A leucine on an exposed helix sits at the centre of this site on TrkA, a Trk system potassium uptake protein from Bacillales. It belongs to a hydrophobic patch with a polar, charged rim.

Target sequence: MELRKKQFLVIGLGRFGTSVSRELYKHGHDVVVVDSDEERVEDADGFTSRAIIADTTHEKTLRSLEPESYDAVIVAIGDHIQESILTTLLLKELGVQKLWVKARNQQHHRVLEKIGADRIIHPELDMGIRIAHSLDSDKVIDYVEISVDHSIVELVATKKIAGKTLAKLNIRKRYKCNVLGIKSGENLTITPMPDDMLSAGDVLIVLGGNRDLKKLESDLL

Starting 84-residue minibinder: SEEEERERRREAIMEFIREMQEELSPKLFEEAIRRLSNFLRENPNATAEELERFLRDLRRDMMRQAEPERRNRRVLRRRGGGYR

Here is the predicted structure of the unmutated complex.
């Protein structure tokens, strides 16, 4: 395993691009950002290694950034789907090996697949799904989809199960779900033991099938 | 010049993307972009003239495939098929 500082190129400084750049920079990586909007580039000075005013739909400009030299290139271009398409086409032509692209809608997603983007990101859709699942139940704090049929959820332990051990609840056999962890306040227990006891307000981190998770919530929480 | 060549290529591609997005169904537009992407990958040294020739041929093929779909779309609209 190689432990090194990575280099990233982020194209487009909208909300998503800015957030990604800031977090990568915060984690100690080299982050070069590009936007055609001078004001956005000036605002990026405090959370990037280098900020460049450029129009990435021009091949000469893109080539000058040496995009194939980065560990990943992220295309987070704003509202203009055609600019996103052309920039992505040019990056593939220039040989970028890891190319992640923000999609605006399903058609844009499918076009990016045809170009060969390595990962296509739907920030608003993904967050909307997470929020809707949290609002659907008072007992669900957070939700991560693993597949169309399986998820990881954070479930609040209620008075109904407080004071019981995991062995007594027997969630794995009764509900075909695996308890991955228990959060008590700020303390996280990973791979909890059968004798671990639940308190009201504890948060169970549970993996299971979507129907099984729903049944678990309904029966026990 | 080389700069003029690159600008000519860019303009040709942008025009093609814009036109095909406007004229084609989503499925045909995806196919058009796939074929353009493959051409660029397979022909990194193509001249603007070579690219323009490819785009003309591609446009013709895509528009030919679109004729049945465009006719069917017009029929549905004439019969009151509603937009939602």
């Amino acid at each position: 395993m190689e432990l090194r500082k990575k280099q990233f190129l982020v194209i487009g400084l909208g909300r998503f691009g800015t957030s990604v750049s800031r977090e990568l920079y915060k984690h100690g990586h080299d982050v070069v950002v590009v936007d055609s909007d001078e004001e956005r580039v000036e605002d990026a000075d405090g959370f990037t290694s280098r900020a460049i005013i450029a129009d990435t739909t021009h091949e000469k400009t893109l080539r000058s950034l040496e995009p194939e030299s980065y560990d990943a290139v992220i295309v987070a271009i704003g509202d203009h789907i055609q600019e996103s398409i052309l920039t992505t086409l040019l990056l593939k032509e220039l040989g970028v090996q890891k190319l992640w692209v923000k999609a605006r809608n399903q058609q844009h997603h499918r076009v990016l697949e045809k170009i060969g983007a390595d990962r296509i990101i739907h920030p608003e859709l993904d967050m909307g799904i997470r929020i809707a699942h949290s609002l659907d139940s008072d007992k669900v704090i957070d939700y991560v989809e693993i597949s169309v049929d399986h998820s990881i959820v954070e479930l609040v332990a209620t008075k109904k199960i407080a004071g019981k051990t995991l062995a007594k609840l027997n969630i794995r056999k009764r509900y075909k779900c695996n308890v991955l962890g228990i959060k008590s306040g700020e303390n996280l227990t990973i791979t909890p033991m059968p004798d671990d006891m639940l308190s009201a307000g504890d948060v169970l981190i549970v993996l299971g099938g979507n129907r099984d998770l729903k049944k678990l919530e309904s029966d026990l929480l | 010049s080389e700069e003029e060549e690159r600008e000519r290529r860019r303009e040709a591609i942008m025009e093609f993307i814009r036109e095909m997005q406007e004229e084609l169904s989503p499925k045909l537009f995806e196919e058009a972009i796939r074929r353009l992407s493959n051409f660029l990958r397979e022909n990194p040294n193509a001249t603007a003239e070579e690219l323009e020739r490819f785009l003309r041929d591609l446009r013709r093929d895509m528009m030919r495939q679109a004729e049945p779909e465009r006719r069917n779309r017009r029929v549905l609209r004439r019969r009151g098929g509603g937009y939602r």

All structures and binding effects described here were computed, not measured. That leucine, target Leu86, faced the binder's first helix, while the second helix crossed target Ile85, Val111 and Ile115. Each design was made from the template, meaning the best design so far, and compared with it. Residues belong to the binder unless marked as the target's.

## Design 1: p.Glu2Leu

Glu2, at the start of helix 1, had no steady target contact. The predicted effect was neutral, and the template was kept. Leucine found no partner either, which probably explains the indifference.

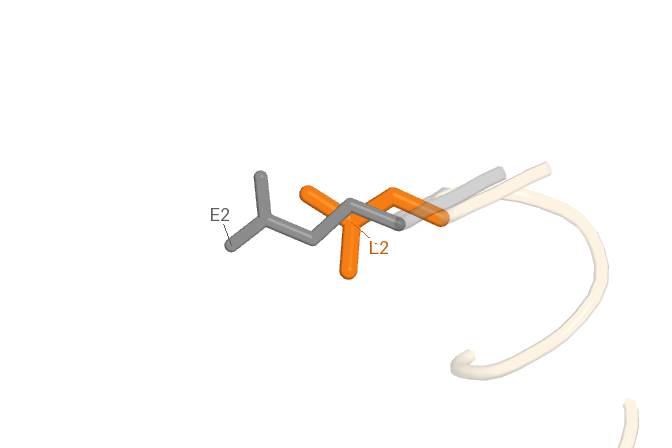
The p.Glu2Leu substitution, old side chain gray and new orange, with no target residues (blue in other close-ups) near enough to draw. These views use one predicted model apiece and draw its polar contacts as dashes; the text counts only contacts that most of the models share.

## Design 2: p.Arg6Tyr/p.Arg34Glu

Arg6 in helix 1 lay near target Arg63, and Arg34 in helix 2 rested against target Lys114. The predicted effect was positive, and both substitutions entered the template. Tyr6 lay against target Glu59, Lys60 and Arg63, hydrogen-bonding to the last, while Glu34 formed a salt bridge with target Lys114. Relief of like-charge repulsion plausibly helped at either site or both.

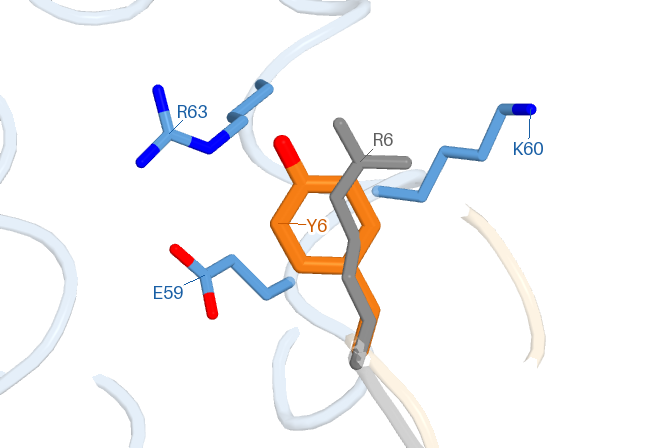
The p.Arg6Tyr substitution beside target Glu59, Lys60 and Arg63.

## Design 3: p.Arg18Thr

Arg18 in helix 1 leaned on target Gln82. Threonine had a positive predicted effect and was carried forward. It only grazed that glutamine, so the contacts do not explain the gain.

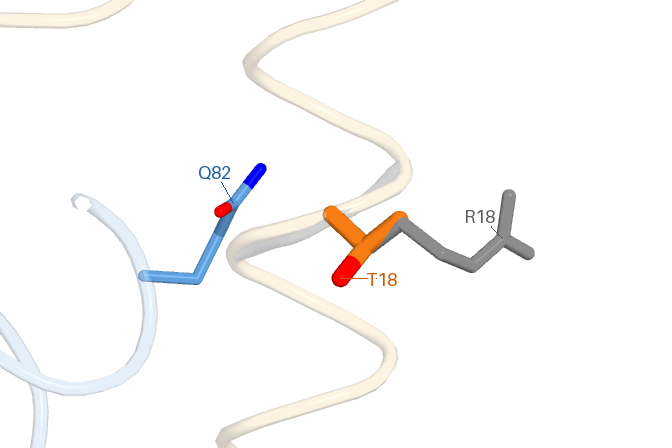
The p.Arg18Thr substitution with target Gln82.

## Design 4: p.Met14His/p.Ile33Lys

Met14 in helix 1 touched target Thr57, Gln82 and Leu86; Ile33 in helix 2 met target Ile85, Val111 and Ile115. The predicted effect was strongly negative. No reliable binding arrangement emerged, but placing polar or charged groups against hydrophobic surface was a likely cost.

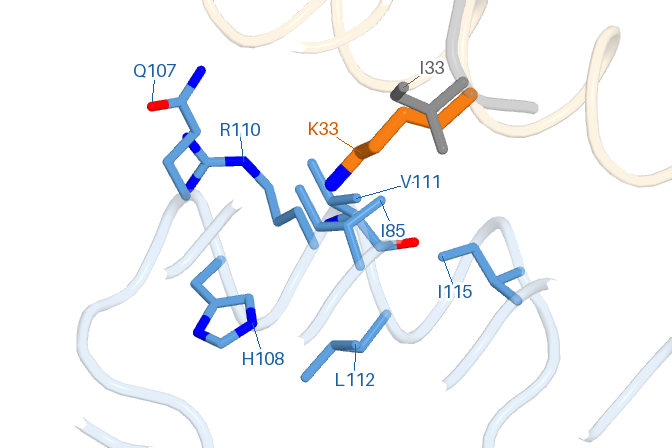
The p.Ile33Lys substitution, overlaid on the template's pose, near target Ile85, Val111 and Ile115.

## Design 5: p.Tyr6Arg/p.Phe29Tyr/p.Glu34Arg

Tyr6 contacted target Glu59, Lys60 and Arg63, Phe29 in helix 2 covered target Ile85 and Val111, and Glu34 paired with target Lys114. A large negative predicted effect followed. Arg6 kept only target Lys60, Arg34 made no salt bridge, and both Tyr29 and Ile33 lost target Ile85. The restored positive charges, the added hydroxyl or both may have been responsible.

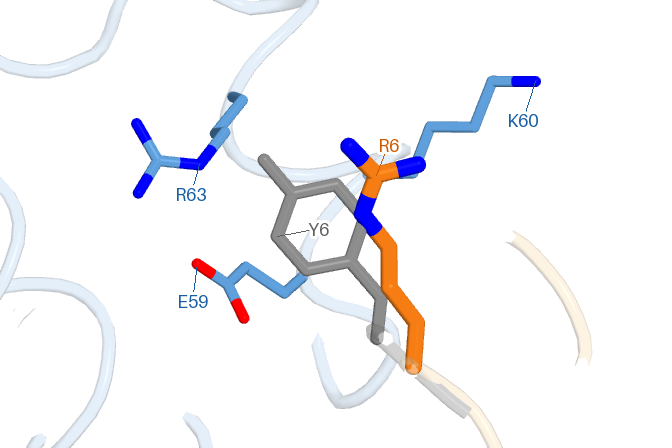
The p.Tyr6Arg substitution beside target Glu59, Lys60 and Arg63.

## Design 6: p.Glu22Arg/p.Pro44Arg/p.Asn45Gly

Glu22 in helix 1 and Asn45 in the loop after helix 2 had no stable target partners, while Pro44 brushed target Glu93. The predicted effect was positive, making this the template. Arg44 packed against that glutamate and hydrogen-bonded to its backbone, and Arg41 reached target Lys92. Arg22 and Gly45 made no steady contact. Closer engagement around the loop may have helped, though no substitution was tested alone.

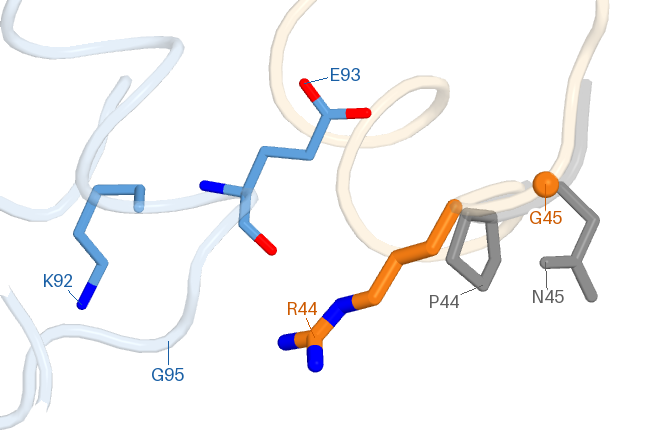
The p.Pro44Arg/p.Asn45Gly substitutions near target Lys92, Glu93 and Gly95.

## Design 7: p.Glu7Asp/p.Arg9Leu

In helix 1, Glu7 hydrogen-bonded to target His58, and Arg9 made salt bridges with target Glu59 and Glu93. The pair's predicted effect was sharply negative. The shorter Asp7 scarcely reached the histidine, although Arg10 gained a hydrogen bond to it, and Leu9 had no steady partner. Tyr6, Leu40 and Arg41 also lost contacts, suggesting that the polar network helped seat both helices.

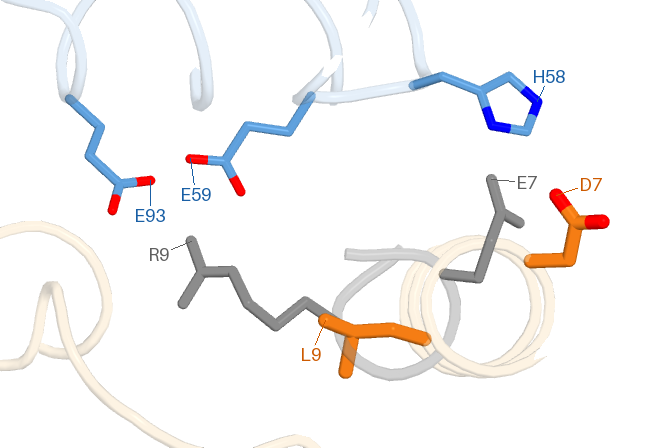
The p.Glu7Asp/p.Arg9Leu substitutions with target His58, Glu59 and Glu93.

## Design 8: p.Arg10Val/p.Met14Leu

Arg10 in helix 1 lay along target Thr57 and His58, hydrogen-bonding to the threonine; Met14 touched target Gln82 and Leu86. The predicted effect was heavily negative. Val10 merely skimmed the surface, Leu14 retained only target Leu86, and Glu7 lost its hydrogen bond. The shorter, branched side chains probably lacked the necessary reach.

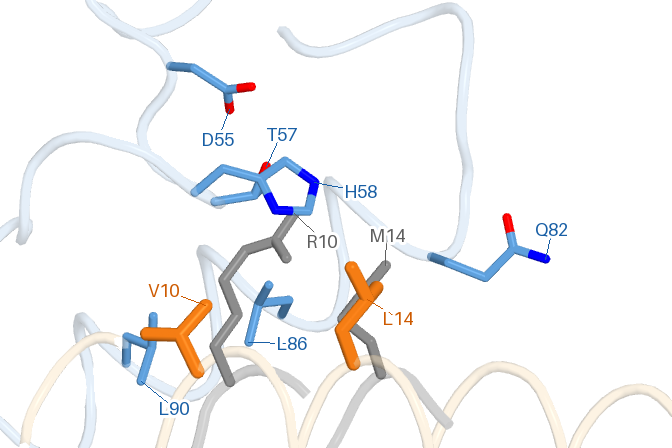
The p.Arg10Val/p.Met14Leu substitutions near target Thr57, His58, Gln82 and Leu86.

## Design 9: p.Ile33Val/p.Leu36Glu/p.Leu40Arg

Along helix 2, Ile33 covered target Ile85, Val111 and Ile115, Leu36 met target Leu89, and Leu40 met target Leu89 and Glu93. Together the substitutions had a strongly negative predicted effect. Val33 kept only target Val111, and Glu36 hardly touched target Leu89. Arg40 paired with target Glu93 and Arg10 with target Asp55, but Arg9 lost its salt bridges. The new ion pairs apparently could not offset those losses and the thinner hydrophobic packing.

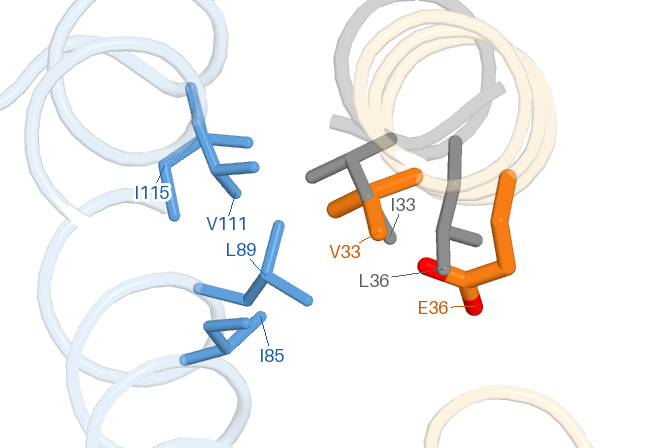
The p.Ile33Val/p.Leu36Glu substitutions with target Ile85, Leu89, Val111 and Ile115.

## Design 10: p.Arg9Lys/p.Glu30Trp

Arg9 bridged target Glu59 and Glu93, while Glu30 in helix 2 paired with target Arg110. The predicted effect was negative by a wide margin, and the binder could not be placed with confidence. Tryptophan's bulk and missing charge, or lysine's shorter reach, are possible causes.

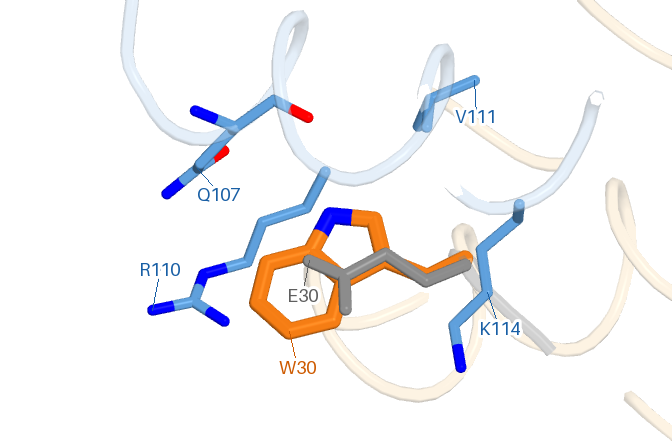
The p.Glu30Trp substitution near target Gln107, Arg110, Val111 and Lys114.

## Design 11: p.Ile17Ser/p.Ser37Tyr/p.Leu40Lys

Ile17 in helix 1 sat against target Gln82, Ile85 and Leu86. In helix 2, Ser37 hydrogen-bonded to the backbone of target Ile115, and Leu40 touched target Leu89 and Glu93. The predicted effect proved strongly negative. Ser17 made only glancing contact, Tyr37 traded the hydrogen bond for wider packing, and Lys40 took over Arg9's salt bridge to target Glu93. Ile33 also lost target Ile85 and Ile115, suggesting a loosened hydrophobic centre.

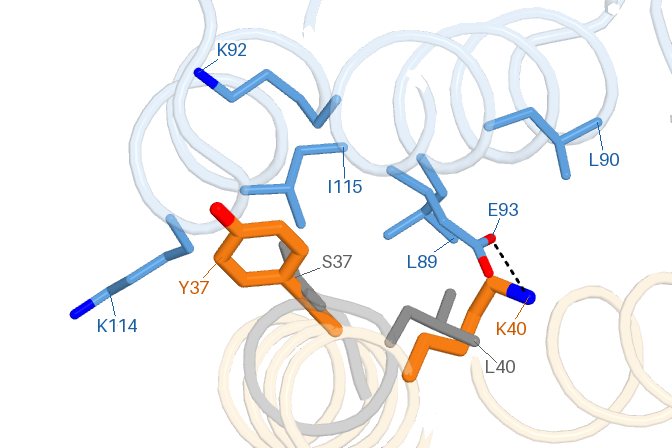
The p.Ser37Tyr/p.Leu40Lys substitutions near target Leu89, Lys92, Glu93 and Ile115.

## Design 12: p.Tyr6Ile/p.Phe29Leu

Tyr6 rested on target Glu59, Lys60 and Arg63, and Phe29 on target Ile85 and Val111. Replacing both rings had a large negative predicted effect. There was no dependable model of the new contacts, but smaller aliphatic side chains may have covered these surfaces poorly.

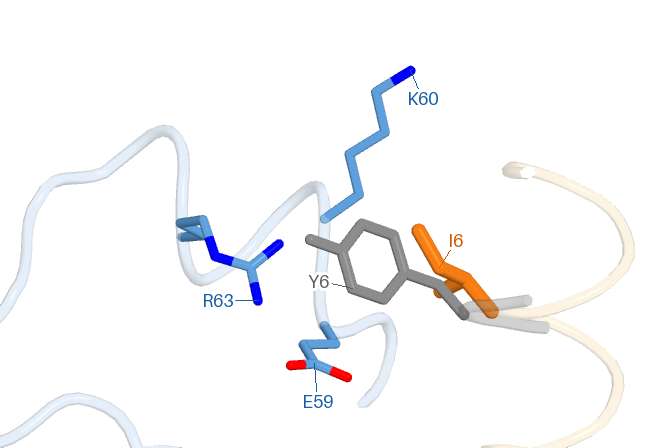
The p.Tyr6Ile substitution beside target Glu59, Lys60 and Arg63.

## Design 13: p.Phe29Trp/p.Ile33Lys/p.Leu36Phe

Phe29 and Ile33 shared target Ile85 and Val111, Ile33 also reached target Ile115, and Leu36 touched target Leu89. The predicted effect was severely negative, with the binder's placement uncertain. As in design 4, burying Lys33 was a plausible cost, although the larger rings may also have crowded the interface.

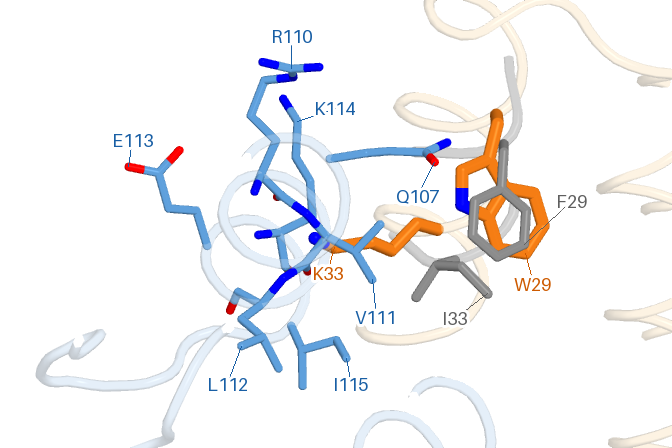
The p.Phe29Trp/p.Ile33Lys substitutions, overlaid on the template's pose, near target Arg110, Val111, Lys114 and Ile115.

## Design 14: p.Ile13Met/p.Arg41Gln

Ile13 in helix 1 touched target Leu86; Arg41 in helix 2 lay against target Lys92 and hydrogen-bonded to the backbone of target Ile115. The predicted effect was positive, and the template took both substitutions. Met13 and Gln41 kept the packing partners, and Met14 regained target Thr57, but the hydrogen bond and Glu34's salt bridge disappeared. Methionine's flexibility or reduced repulsion near target Lys92 may have outweighed these losses.

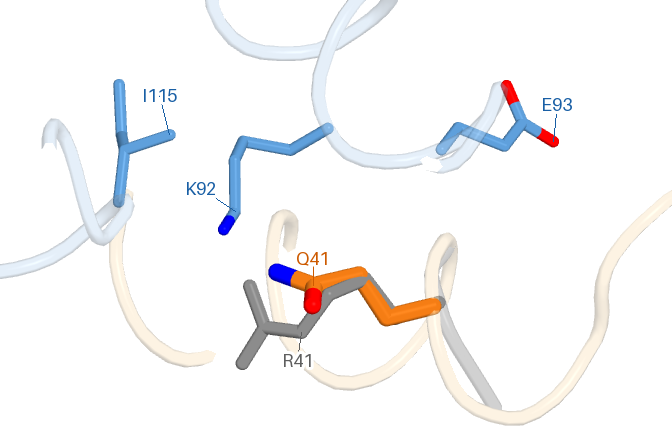
The p.Arg41Gln substitution with target Lys92, Glu93 and Ile115.

## Design 15: p.Arg10His/p.Ile17Lys

Arg10 engaged target Thr57 and His58, and Ile17 covered target Gln82, Ile85 and Leu86. The predicted effect was strongly negative, and no trustworthy complex emerged. Histidine may have been too short, or lysine's charge too costly beside the hydrophobic patch.

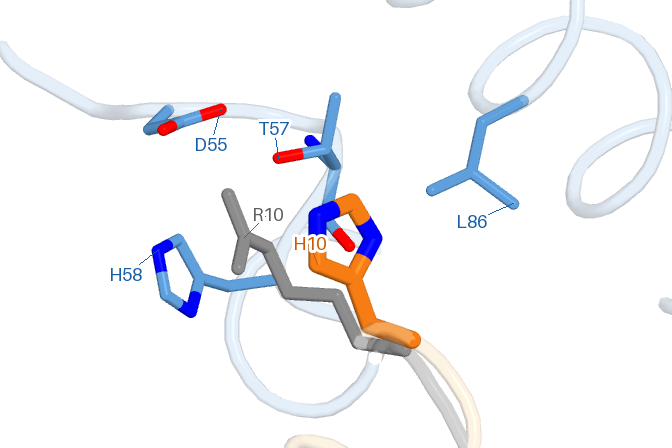
The p.Arg10His substitution, overlaid on the template's pose, near target Asp55, Thr57, His58 and Leu86.

## What the predictions favored

Design 14 was the best overall, with a confidently modelled interface and a large positive predicted effect relative to the start. It carried p.Arg6Tyr/p.Ile13Met/p.Arg18Thr/p.Glu22Arg/p.Arg34Glu/p.Arg41Gln/p.Pro44Arg/p.Asn45Gly.

Final sequence: SEEEEYERRREAMMEFITEMQRELSPKLFEEAIERLSNFLQENRGATAEELERFLRDLRRDMMRQAEPERRNRRVLRRRGGGYR

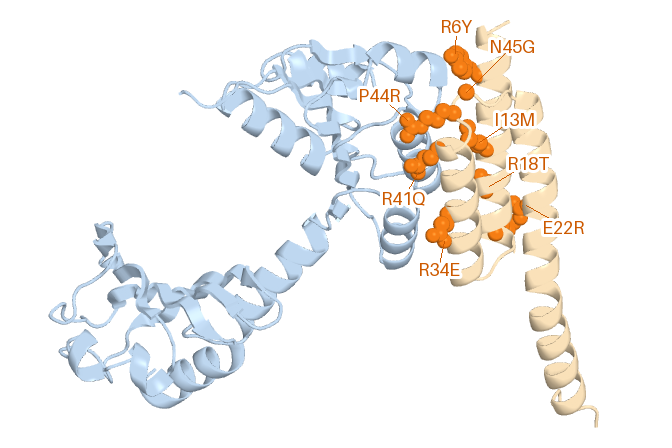
The final complex, target pale blue and binder pale orange, with side chains that differ from the start as orange spheres.

The predictions favored a hydrophobic centre: Met13, Met14 and Ile17 around target Leu86, Phe29 and Ile33 over target Ile85 and Val111, and Leu36 and Leu40 on target Leu89, with small Ser37 bonded to the target backbone alongside.

At the rim, they favored long arginines at position 9, for target Glu59 and Glu93, and position 10, for target Thr57 and His58. Glutamates suited positions 7 and 30, facing target His58 and Arg110, and Arg44 extended the interface to the backbone of target Glu93. Near the target's basic residues, aromatic Tyr6, acidic Glu34 and neutral Gln41 featured in better designs than arginine did.

Most substitutions were tested in groups, so individual preferences remain inferences. The predictions argued against putting charge into the centre, shortening the rim's polar side chains, replacing Phe29, and gaining a salt bridge at the expense of hydrophobic packing.